Engineer: The target is the acyl-CoA-binding protein from Pseudomonas: MNELDQRFKRATEIANRDIGFKPEAAVLLRSYALYKQATIGDIEGERPEPDEVVDIAKYAAWEQLEGMSSDEAKQQYVNLVEKTLAE

The starting antibody Fv, numbered sequentially along each chain, is: VH: EVQLVESGGGLVQPGGSLRLSCAASGFKKKYYTIHWVRQAPGKGLEWVASIWRKTSTTSYADSVKGRFTISADTSKNTAYLQMNSLRAEDTAVYYCARPEEQKLDGLFLAYWGQGTLVTVSS VL: DIQMTQSPSSLSASVGDRVTITCRASQSIFNDLAWYQQKPGKAPKLLIYSASRLQSGVPSRFSGSRSGTDFTLTISSLQPEDFATYYCQQNLFPPSTFGQGTKVEIK

Folding the sequences together gives this model.
């Protein structure tokens, strides 16, 4: 496992476990999108119905990352989590 | 039509090893994630490990990290869980499970196998 | 850690009763919450995904709702086949976490 993969796994653990990691909603949404891009890749599936506000936000955030490589998404995820924890 | 079938469970002594298999059939798209979830007798569900096949990303529960390895063989449509250094607390029914292909997240476990029992006992 | 606190741990109800089970997440998980039904000796069955979406083939008496970090599974009119243990699950980030379960028994 390379260093980026190790950092990504640690950042995921921090995001789930560290009581000091309490991001604002916008940061959590971007973390969600970067995580999905890193693990799944480009967004697939049905666009949400207009009244599903949370799903619309998730879809839009993930869709903005289309074409981003898994490694780039992992790197940006790590950077975001570490920055958020330092604040 | 859509099926997940686990195999490879059995009785093993502490410190031993087992390899579980999860054979998938009837799915139309490539699998993005495959999960192992276990349930100790009389207890609740515990997530164990996940693999996302497109990027080969893996994640493990702390209770199994360093001892268990999840993998997948795309050509055989099969996922595996290699379990080493087994302990009594690993005794459980092990399920493989998989999300719907067309949902936004694709991570809610719509499909489950019937489970395979692993007993770790002296 | 994202903890899922599920309550009650068990309940007794009669056929026709309205049953409510709750899960509270220790932090925001958006709508990344699922509900599962499990009968003895069987694999879990997905009932509700994305907090409130009914899985295909699940009777409409099952519904889910979210208010912040509080999630509720409701069975509007309990049927004999609804005896089971129910679990919530968050899957926003690994490790994925299940609630400890709620056993629903006939009174």
């Amino acid at each position: 496992m390379n260093e980026l993969d190790q950092r990504f796994k640690r950042a995921t653990e921090i995001a789930n476990r560290d009581i000091g990691f309490k991001p604002e909603a916008a940061v959590l949404l971007r973390s969600y999108a970067l995580y999905k891009q890193a693990t799944i890749g480009d967004i697939e599936g049905e666009r949400p119905e207009p009244d599903e506000v949370v799903d619309i936000a998730k879809y839009a955030a993930w869709e903005q990352l289309e074409g981003m490589s898994s490694d780039e998404a992992k790197q940006q995820y790590v950077n975001l989590v570490e920055k958020t924890l330092a604040e | 039509e859509v099926q997940l079938v686990e195999s490879g469970g059995g009785l093993v002594q502490p410190g031993g090893s087992l390899r579980l298999s999860c054979a998938a059939s009837g799915f139309k798209k490539k699998y993005y994630t495959i999960h192992w979830v276990r349930q100790a007798p009389g207890k609740g569900l515990e997530w164990v490990a996940s693999i996302w096949r497109k990027t080969s990303t893996t994640s493990y529960a702390d209770s199994v990290k360093g001892r268990f390895t999840i993998s997948a063989d795309t050509s055989k449509n099969t996922a595996y869980l290699q379990m080493n250094s087994l302990r009594a607390e690993d005794t459980a029914v092990y399920y493989c499970a998989r999300p719907e292909e067309q949902k936004l997240d694709g991570l809610f476990l719509a499909y489950w196998g019937q489970g395979t029992l692993v007993t770790v006992s002296s | 850690d994202i903890q899922m606190t599920q309550s009650p741990s068990s309940l007794s109800a009669s056929v026709g009763d309205r049953v409510t089970i709750t899960c509270r997440a220790s932090q925001s998980i958006f709508n990344d919450l699922a509900w599962y039904q499990q009968k003895p000796g069987k694999a879990p069955k997905l009932l509700i995904y994305s907090a409130s979406r009914l899985q295909s083939g699940v009777p409409s008496r099952f519904s889910g709702s979210r208010s912040g970090t509080d999630f509720t599974l409701t069975i509007s009119s309990l049927q004999p086949e609804d005896f089971a243990t129910y679990y919530c699950q968050q899957n926003l980030f690994p490790p994925s976490t299940f609630g400890q379960g709620t056993k629903v028994e006939i009174k």

Analyst: All structures and outcomes here are computed predictions, not laboratory measurements.

Engineer: The first mutant is light Asn31→His/Asp32→Tyr. What do those residues do?

Analyst: In CDR-L1, Asn31 touches target Val54 and hydrogen-bonds to target Asp55 and Lys58, while Asp32 forms a salt bridge with that lysine. Predicted affinity falls sharply, and no reliable binding mode emerges. Tyrosine cannot supply the negative charge, and histidine may not reproduce the hydrogen bonds.

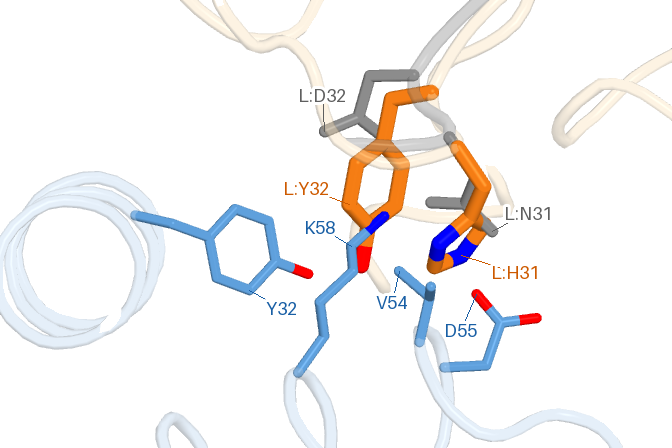
Light Asn31→His/Asp32→Tyr is overlaid on the earlier pose near target Val54, Asp55 and Lys58, with old side chains gray, new ones orange and target residues blue. Each close-up shows one of several predicted models, with close polar atoms joined by dashes; some don't hold up in repeat predictions, and the text doesn't count them.

Engineer: What about heavy Thr55→Ser/light Arg53→Gly?

Analyst: Thr55, in CDR-H2, hydrogen-bonds to the backbone of target Thr39 and touches target Ser70. Arg53, in CDR-L2, pairs with target Glu52. This mutant is expected to be a much weaker binder, and its placement is uncertain. Serine keeps a hydroxyl, whereas glycine removes the charged side chain, so the lost salt bridge is the likelier cause.

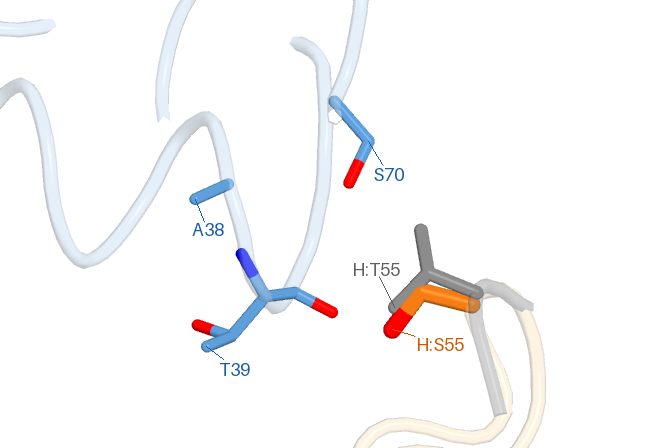
Heavy Thr55→Ser is overlaid on the earlier pose beside target Ala38, Thr39 and Ser70.

Engineer: And heavy Trp52→Met/Thr57→Tyr?

Analyst: Both sit in CDR-H2 against target Thr39, and Trp52 also meets target Ile40. The pair is predicted to stabilize the complex, making this the best design so far. Met52 keeps the tryptophan's contacts, and Tyr57 reaches target Phe8, plausibly burying more nonpolar surface. Heavy Gln102 also gains a backbone hydrogen bond with target Glu46.

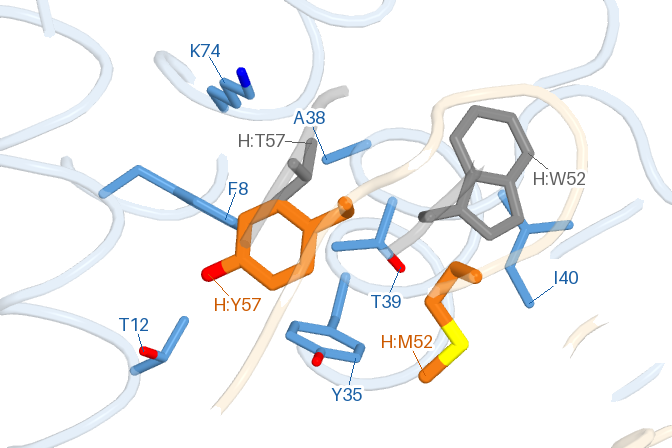
Heavy Trp52→Met/Thr57→Tyr is shown with target Phe8, Tyr35, Thr39 and Ile40.

Engineer: From there, how does heavy Thr55→Tyr/light Ser50→His/Pro95→Ser fare?

Analyst: Thr55 holds its backbone hydrogen bond and lies against target Thr39 and Ile40. Ser50 grazes target Asp55, and Pro95 rests on target Asn16. Predicted affinity drops steeply, with no dependable pose to inspect. Tyrosine may be too long for the threonine's bond, and losing proline may loosen CDR-L3.

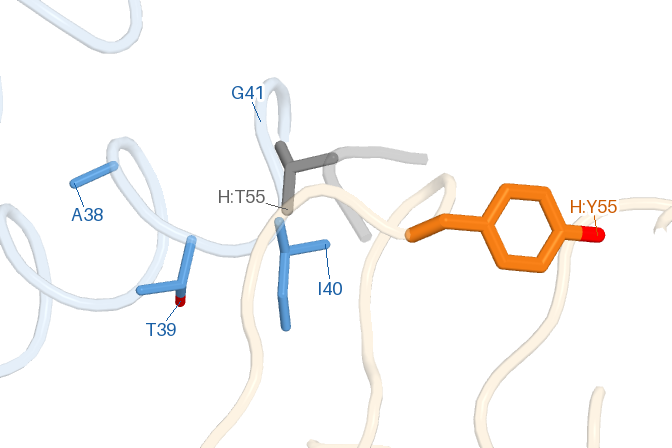
Heavy Thr55→Tyr is overlaid on the earlier pose near target Thr39, Ile40 and Gly41.

Engineer: What happens with heavy Met52→Gln/light Phe30→Leu/Asp32→Glu?

Analyst: Met52 contacts target Thr39 and Ile40, Phe30 covers target Leu28 and Leu29, and Asp32 pairs with target Lys58. The mutant is expected to be a much stronger binder and becomes the best design so far. Gln52 retains Ile40, while Leu30 keeps both leucines and adds target Tyr32 and Lys58. Glu32 preserves the salt bridge. A snugger leucine and a longer acid may seat CDR-L1 better, though no single mutation can take the credit.

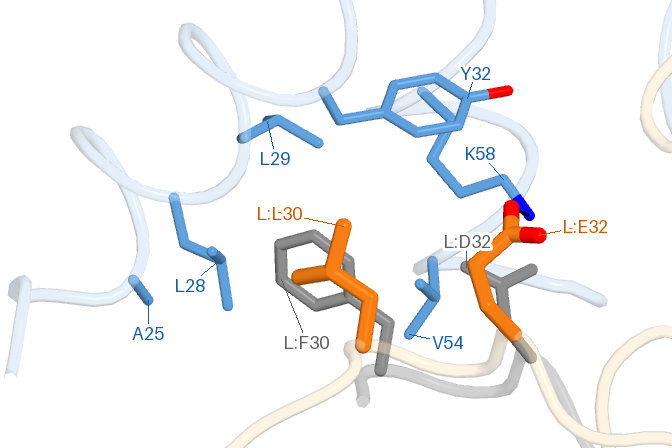
Light Phe30→Leu/Asp32→Glu is shown with target Leu28, Leu29, Tyr32 and Lys58.

Engineer: In CDR-H3, what does heavy Gln102→Asn/Leu104→Asn do?

Analyst: Gln102 has its backbone bond with target Glu46, and Leu104 nestles among target Ile43, Asp55, Lys58, Tyr59 and Trp62. Predicted affinity is essentially unchanged, so the mutations are not kept. Asn102 loses the bond. Asn104 keeps Ile43 and Trp62 but turns to hydrogen-bond with the backbone of target Glu44 and Gly45, which may offset the lost packing.

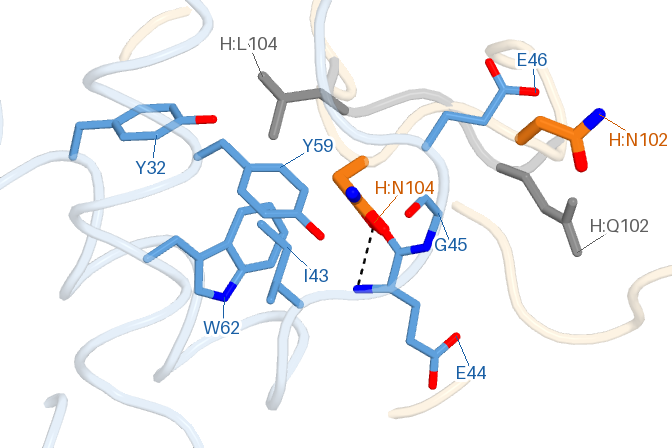
Heavy Gln102→Asn/Leu104→Asn is shown with target Ile43, Glu44, Gly45, Glu46 and Trp62.

Engineer: How about heavy Leu104→Ile/light Phe93→Met?

Analyst: Leu104 occupies that same pocket. Phe93, in CDR-L3, sits among target Ala15, Ser31, Tyr32, Tyr35 and Tyr77. The changes are predicted to destabilize the complex severely. Ile104 loses only Asp55, but Met93 gives up Ala15, Ser31 and Tyr32, and light Leu92 also leaves target Tyr32. A flexible methionine probably fills this aromatic site less well than a flat ring.

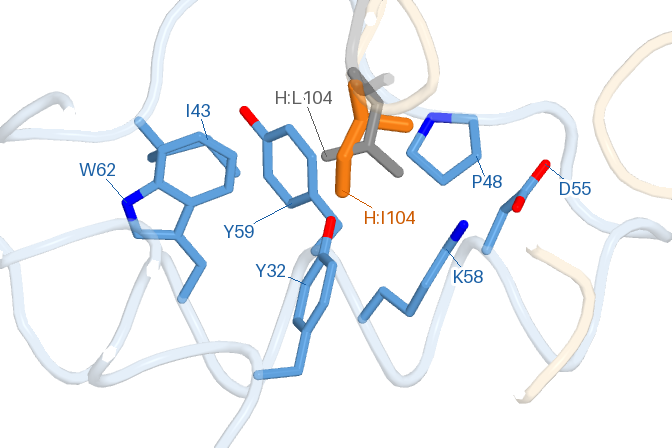
Heavy Leu104→Ile is shown with target Ile43, Asp55, Lys58, Tyr59 and Trp62.

Engineer: And light Gln27→Ser/Glu32→Phe/Leu92→Phe?

Analyst: Gln27 hydrogen-bonds to the backbone of target Ala15, Glu32 pairs with target Lys58, and Leu92 touches target Leu28 and Tyr32. A far weaker binder is expected, without a trustworthy pose. As in the first mutant, a ring replaces the acid at light 32, suggesting that Lys58 needs its charge partner, although both mutants carry other changes.

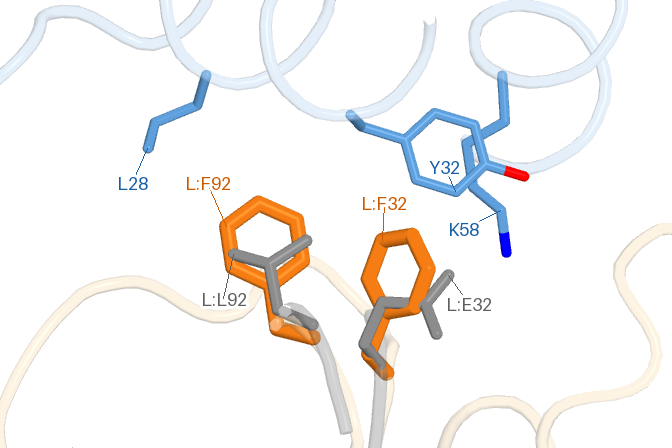
Light Glu32→Phe/Leu92→Phe is shown with target Leu28, Tyr32 and Lys58.

Engineer: What comes of heavy Tyr57→His/Leu104→Tyr/light Ser28→Gly?

Analyst: Tyr57 lies on target Phe8 and Thr39, Leu104 is in its pocket, and Ser28 only brushes target Leu28. Predicted affinity falls. Yet His57 and Tyr104 keep the old contacts and add hydrogen bonds to target Tyr35 and Asp55, respectively, while Gly28 still brushes Leu28. Heavy Thr58 loses a backbone bond to target Lys9, and heavy Lys65 nears that like charge, but the contacts give no clear explanation.

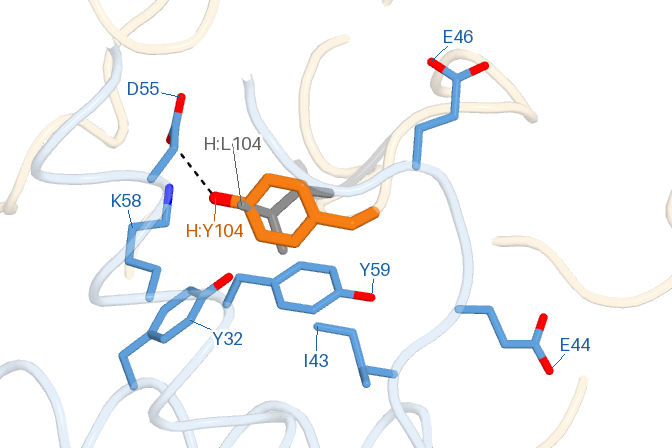
Heavy Leu104→Tyr is shown with target Ile43, Asp55, Lys58 and Tyr59.

Engineer: What about heavy Tyr32→Thr/Leu104→Phe/light Gln90→Leu?

Analyst: Heavy Tyr32, in CDR-H1, has no lasting contact, Leu104 sits in the pocket by target Trp62, and Gln90 skims target Asn16. Predicted affinity rises, and this is now the best design so far. Neither Thr32 nor Leu90 steadily touches the target. Phe104 keeps the leucine's contacts and adds target Gly45 and Pro48, while heavy Asp105 regains a hydrogen bond to target Tyr32. Fuller filling of the pocket is a likely reason, though the other mutations could help indirectly.

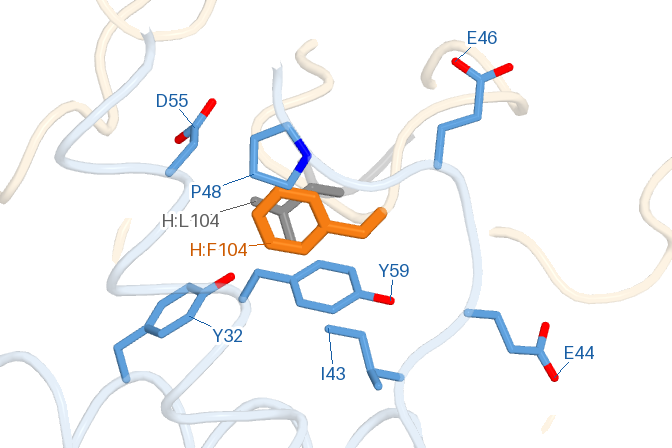
Heavy Leu104→Phe is shown with target Ile43, Pro48, Asp55 and Tyr59.

Engineer: On that background, how does light Leu92→Phe/Phe93→Leu do?

Analyst: Leu92 leans on target Tyr32, and Phe93 fills the site lined by target Tyr32, Tyr35 and Tyr77. The swap is predicted to destabilize the complex. Phe92 adds target Leu28, but Leu93 loses target Ser31, Tyr32 and Tyr77. A ring next door apparently cannot replace the one inside the site.

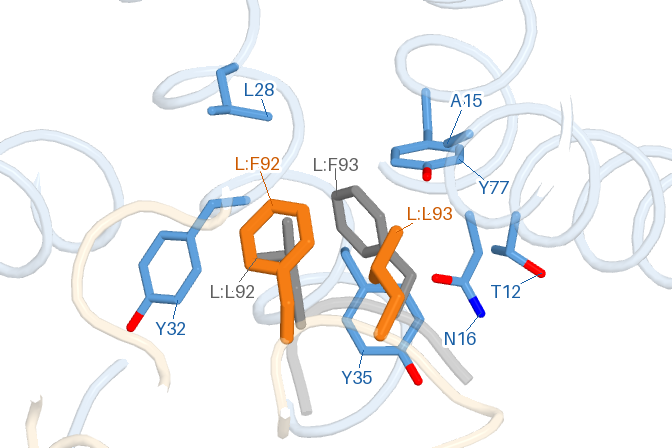
Light Leu92→Phe/Phe93→Leu is shown with target Ala15, Leu28, Tyr32, Tyr35 and Tyr77.

Engineer: And heavy Phe104→Leu/light Leu92→Val/Phe93→Trp?

Analyst: The phenylalanines occupy their separate pockets, and Leu92 touches target Tyr32. This one is expected to be a much weaker binder. Leu104 gives back target Gly45 and Pro48, and the shorter Val92 loses steady contact. Trp93 misses target Tyr77, and neighboring Pro94 loses its backbone bond to target Asn16. The larger ring may sit poorly and shift the loop.

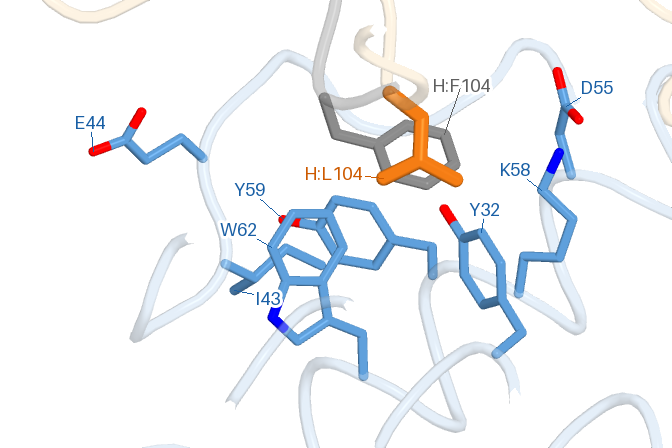
Heavy Phe104→Leu is shown with target Ile43, Asp55, Lys58, Tyr59 and Trp62.

Engineer: What is the effect of heavy Phe104→Gly/light Arg53→Ser/Leu92→Phe?

Analyst: Phe104 spans the pocket from target Pro48 to Trp62, Arg53 forms salt bridges with target Asp51 and Glu52, and Leu92 meets target Tyr32. There is a large fall in predicted affinity. Gly104 leaves the pocket nearly empty, and Ser53 scarcely reaches Glu52. Those losses probably outweigh the contact Phe92 adds with target Leu28.

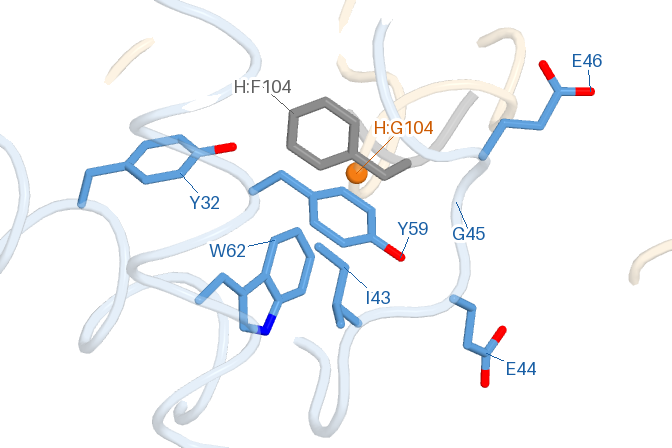
Heavy Phe104→Gly is shown with target Ile43, Gly45, Tyr59 and Trp62.

Engineer: How about heavy Tyr57→Leu/light Ser28→Val/Leu30→Ile?

Analyst: Tyr57 contacts target Phe8 and Thr39, Ser28 grazes target Leu28, and Leu30 touches target Leu28, Tyr32 and Lys58. Together the mutations are predicted to destabilize the complex greatly. Ile30 keeps the same partners and Val28 settles against Leu28, but Leu57 no longer reaches Phe8, and light Arg53 loses target Asp51. The missing ring may matter, as may strain from beta-branched residues in CDR-L1.

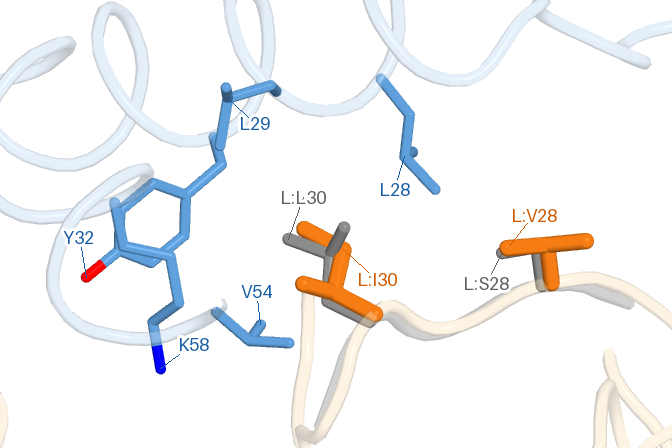
Light Ser28→Val/Leu30→Ile is shown with target Leu28, Leu29, Tyr32 and Lys58.

Engineer: And heavy Lys29→Ala/Lys103→Ser/light Ser50→Glu?

Analyst: All are at the fringe: Lys29 near target Gly45, Lys103 near target Glu44 through Glu46, and Ser50 near target Asp55. The mutant is expected to be a weaker binder. Ala29 and Ser103 make no steady contact, Glu50 puts a negative charge beside Asp55, and light Arg53 trades target Asp51 for Asp55. Removing lysines and adding an acid probably suits this acidic surface poorly.

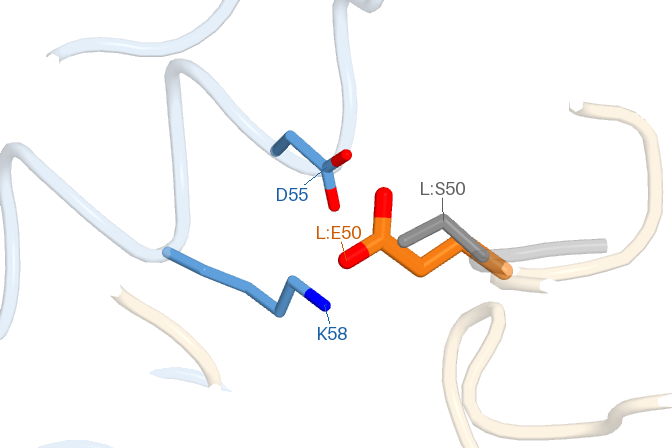
Light Ser50→Glu is shown with target Asp55 and Lys58.

Engineer: Which design is best overall?

Analyst: It carries heavy Tyr32→Thr/Trp52→Gln/Thr57→Tyr/Leu104→Phe and light Phe30→Leu/Asp32→Glu/Gln90→Leu. It is expected to be a much stronger binder than the starting antibody, with a confidently modelled interface. Its sequence is: VH: EVQLVESGGGLVQPGGSLRLSCAASGFKKKYTTIHWVRQAPGKGLEWVASIQRKTSYTSYADSVKGRFTISADTSKNTAYLQMNSLRAEDTAVYYCARPEEQKFDGLFLAYWGQGTLVTVSS VL: DIQMTQSPSSLSASVGDRVTITCRASQSILNELAWYQQKPGKAPKLLIYSASRLQSGVPSRFSGSRSGTDFTLTISSLQPEDFATYYCQLNLFPPSTFGQGTKVEIK

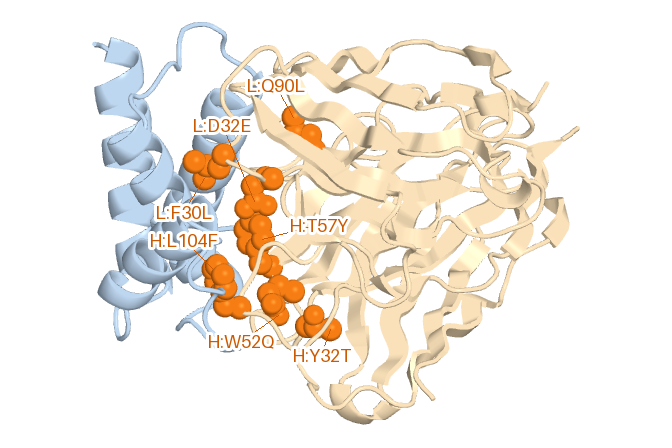
The whole final complex is shown with the target pale blue, the binder pale orange and side chains that differ from the start as orange spheres.

Engineer: So what does this target want from a binder?

Analyst: The predictions favor phenylalanine in two pockets: light 93 among target Tyr32, Tyr35 and Tyr77, and heavy 104 among target Ile43, Pro48, Tyr59 and Trp62. Every mutant replacing light Phe93 loses predicted affinity, whereas heavy 104 can also accommodate leucine or a backbone-bonding asparagine. Around these, they favor heavy Tyr57 against target Phe8, heavy Thr55 bonded to the backbone of target Thr39, and leucines at light 30 and 92 against target Tyr32.

They also favor matched polar groups: an acid at light 32 for target Lys58, light Asn31 for target Asp55 and Lys58, and light Arg53 for target Asp51 and Glu52. They argue against emptying either pocket, replacing the light 32 acid with a ring, or adding negative charge near target Asp55. Since every mutant combines changes, each single-position preference remains an inference.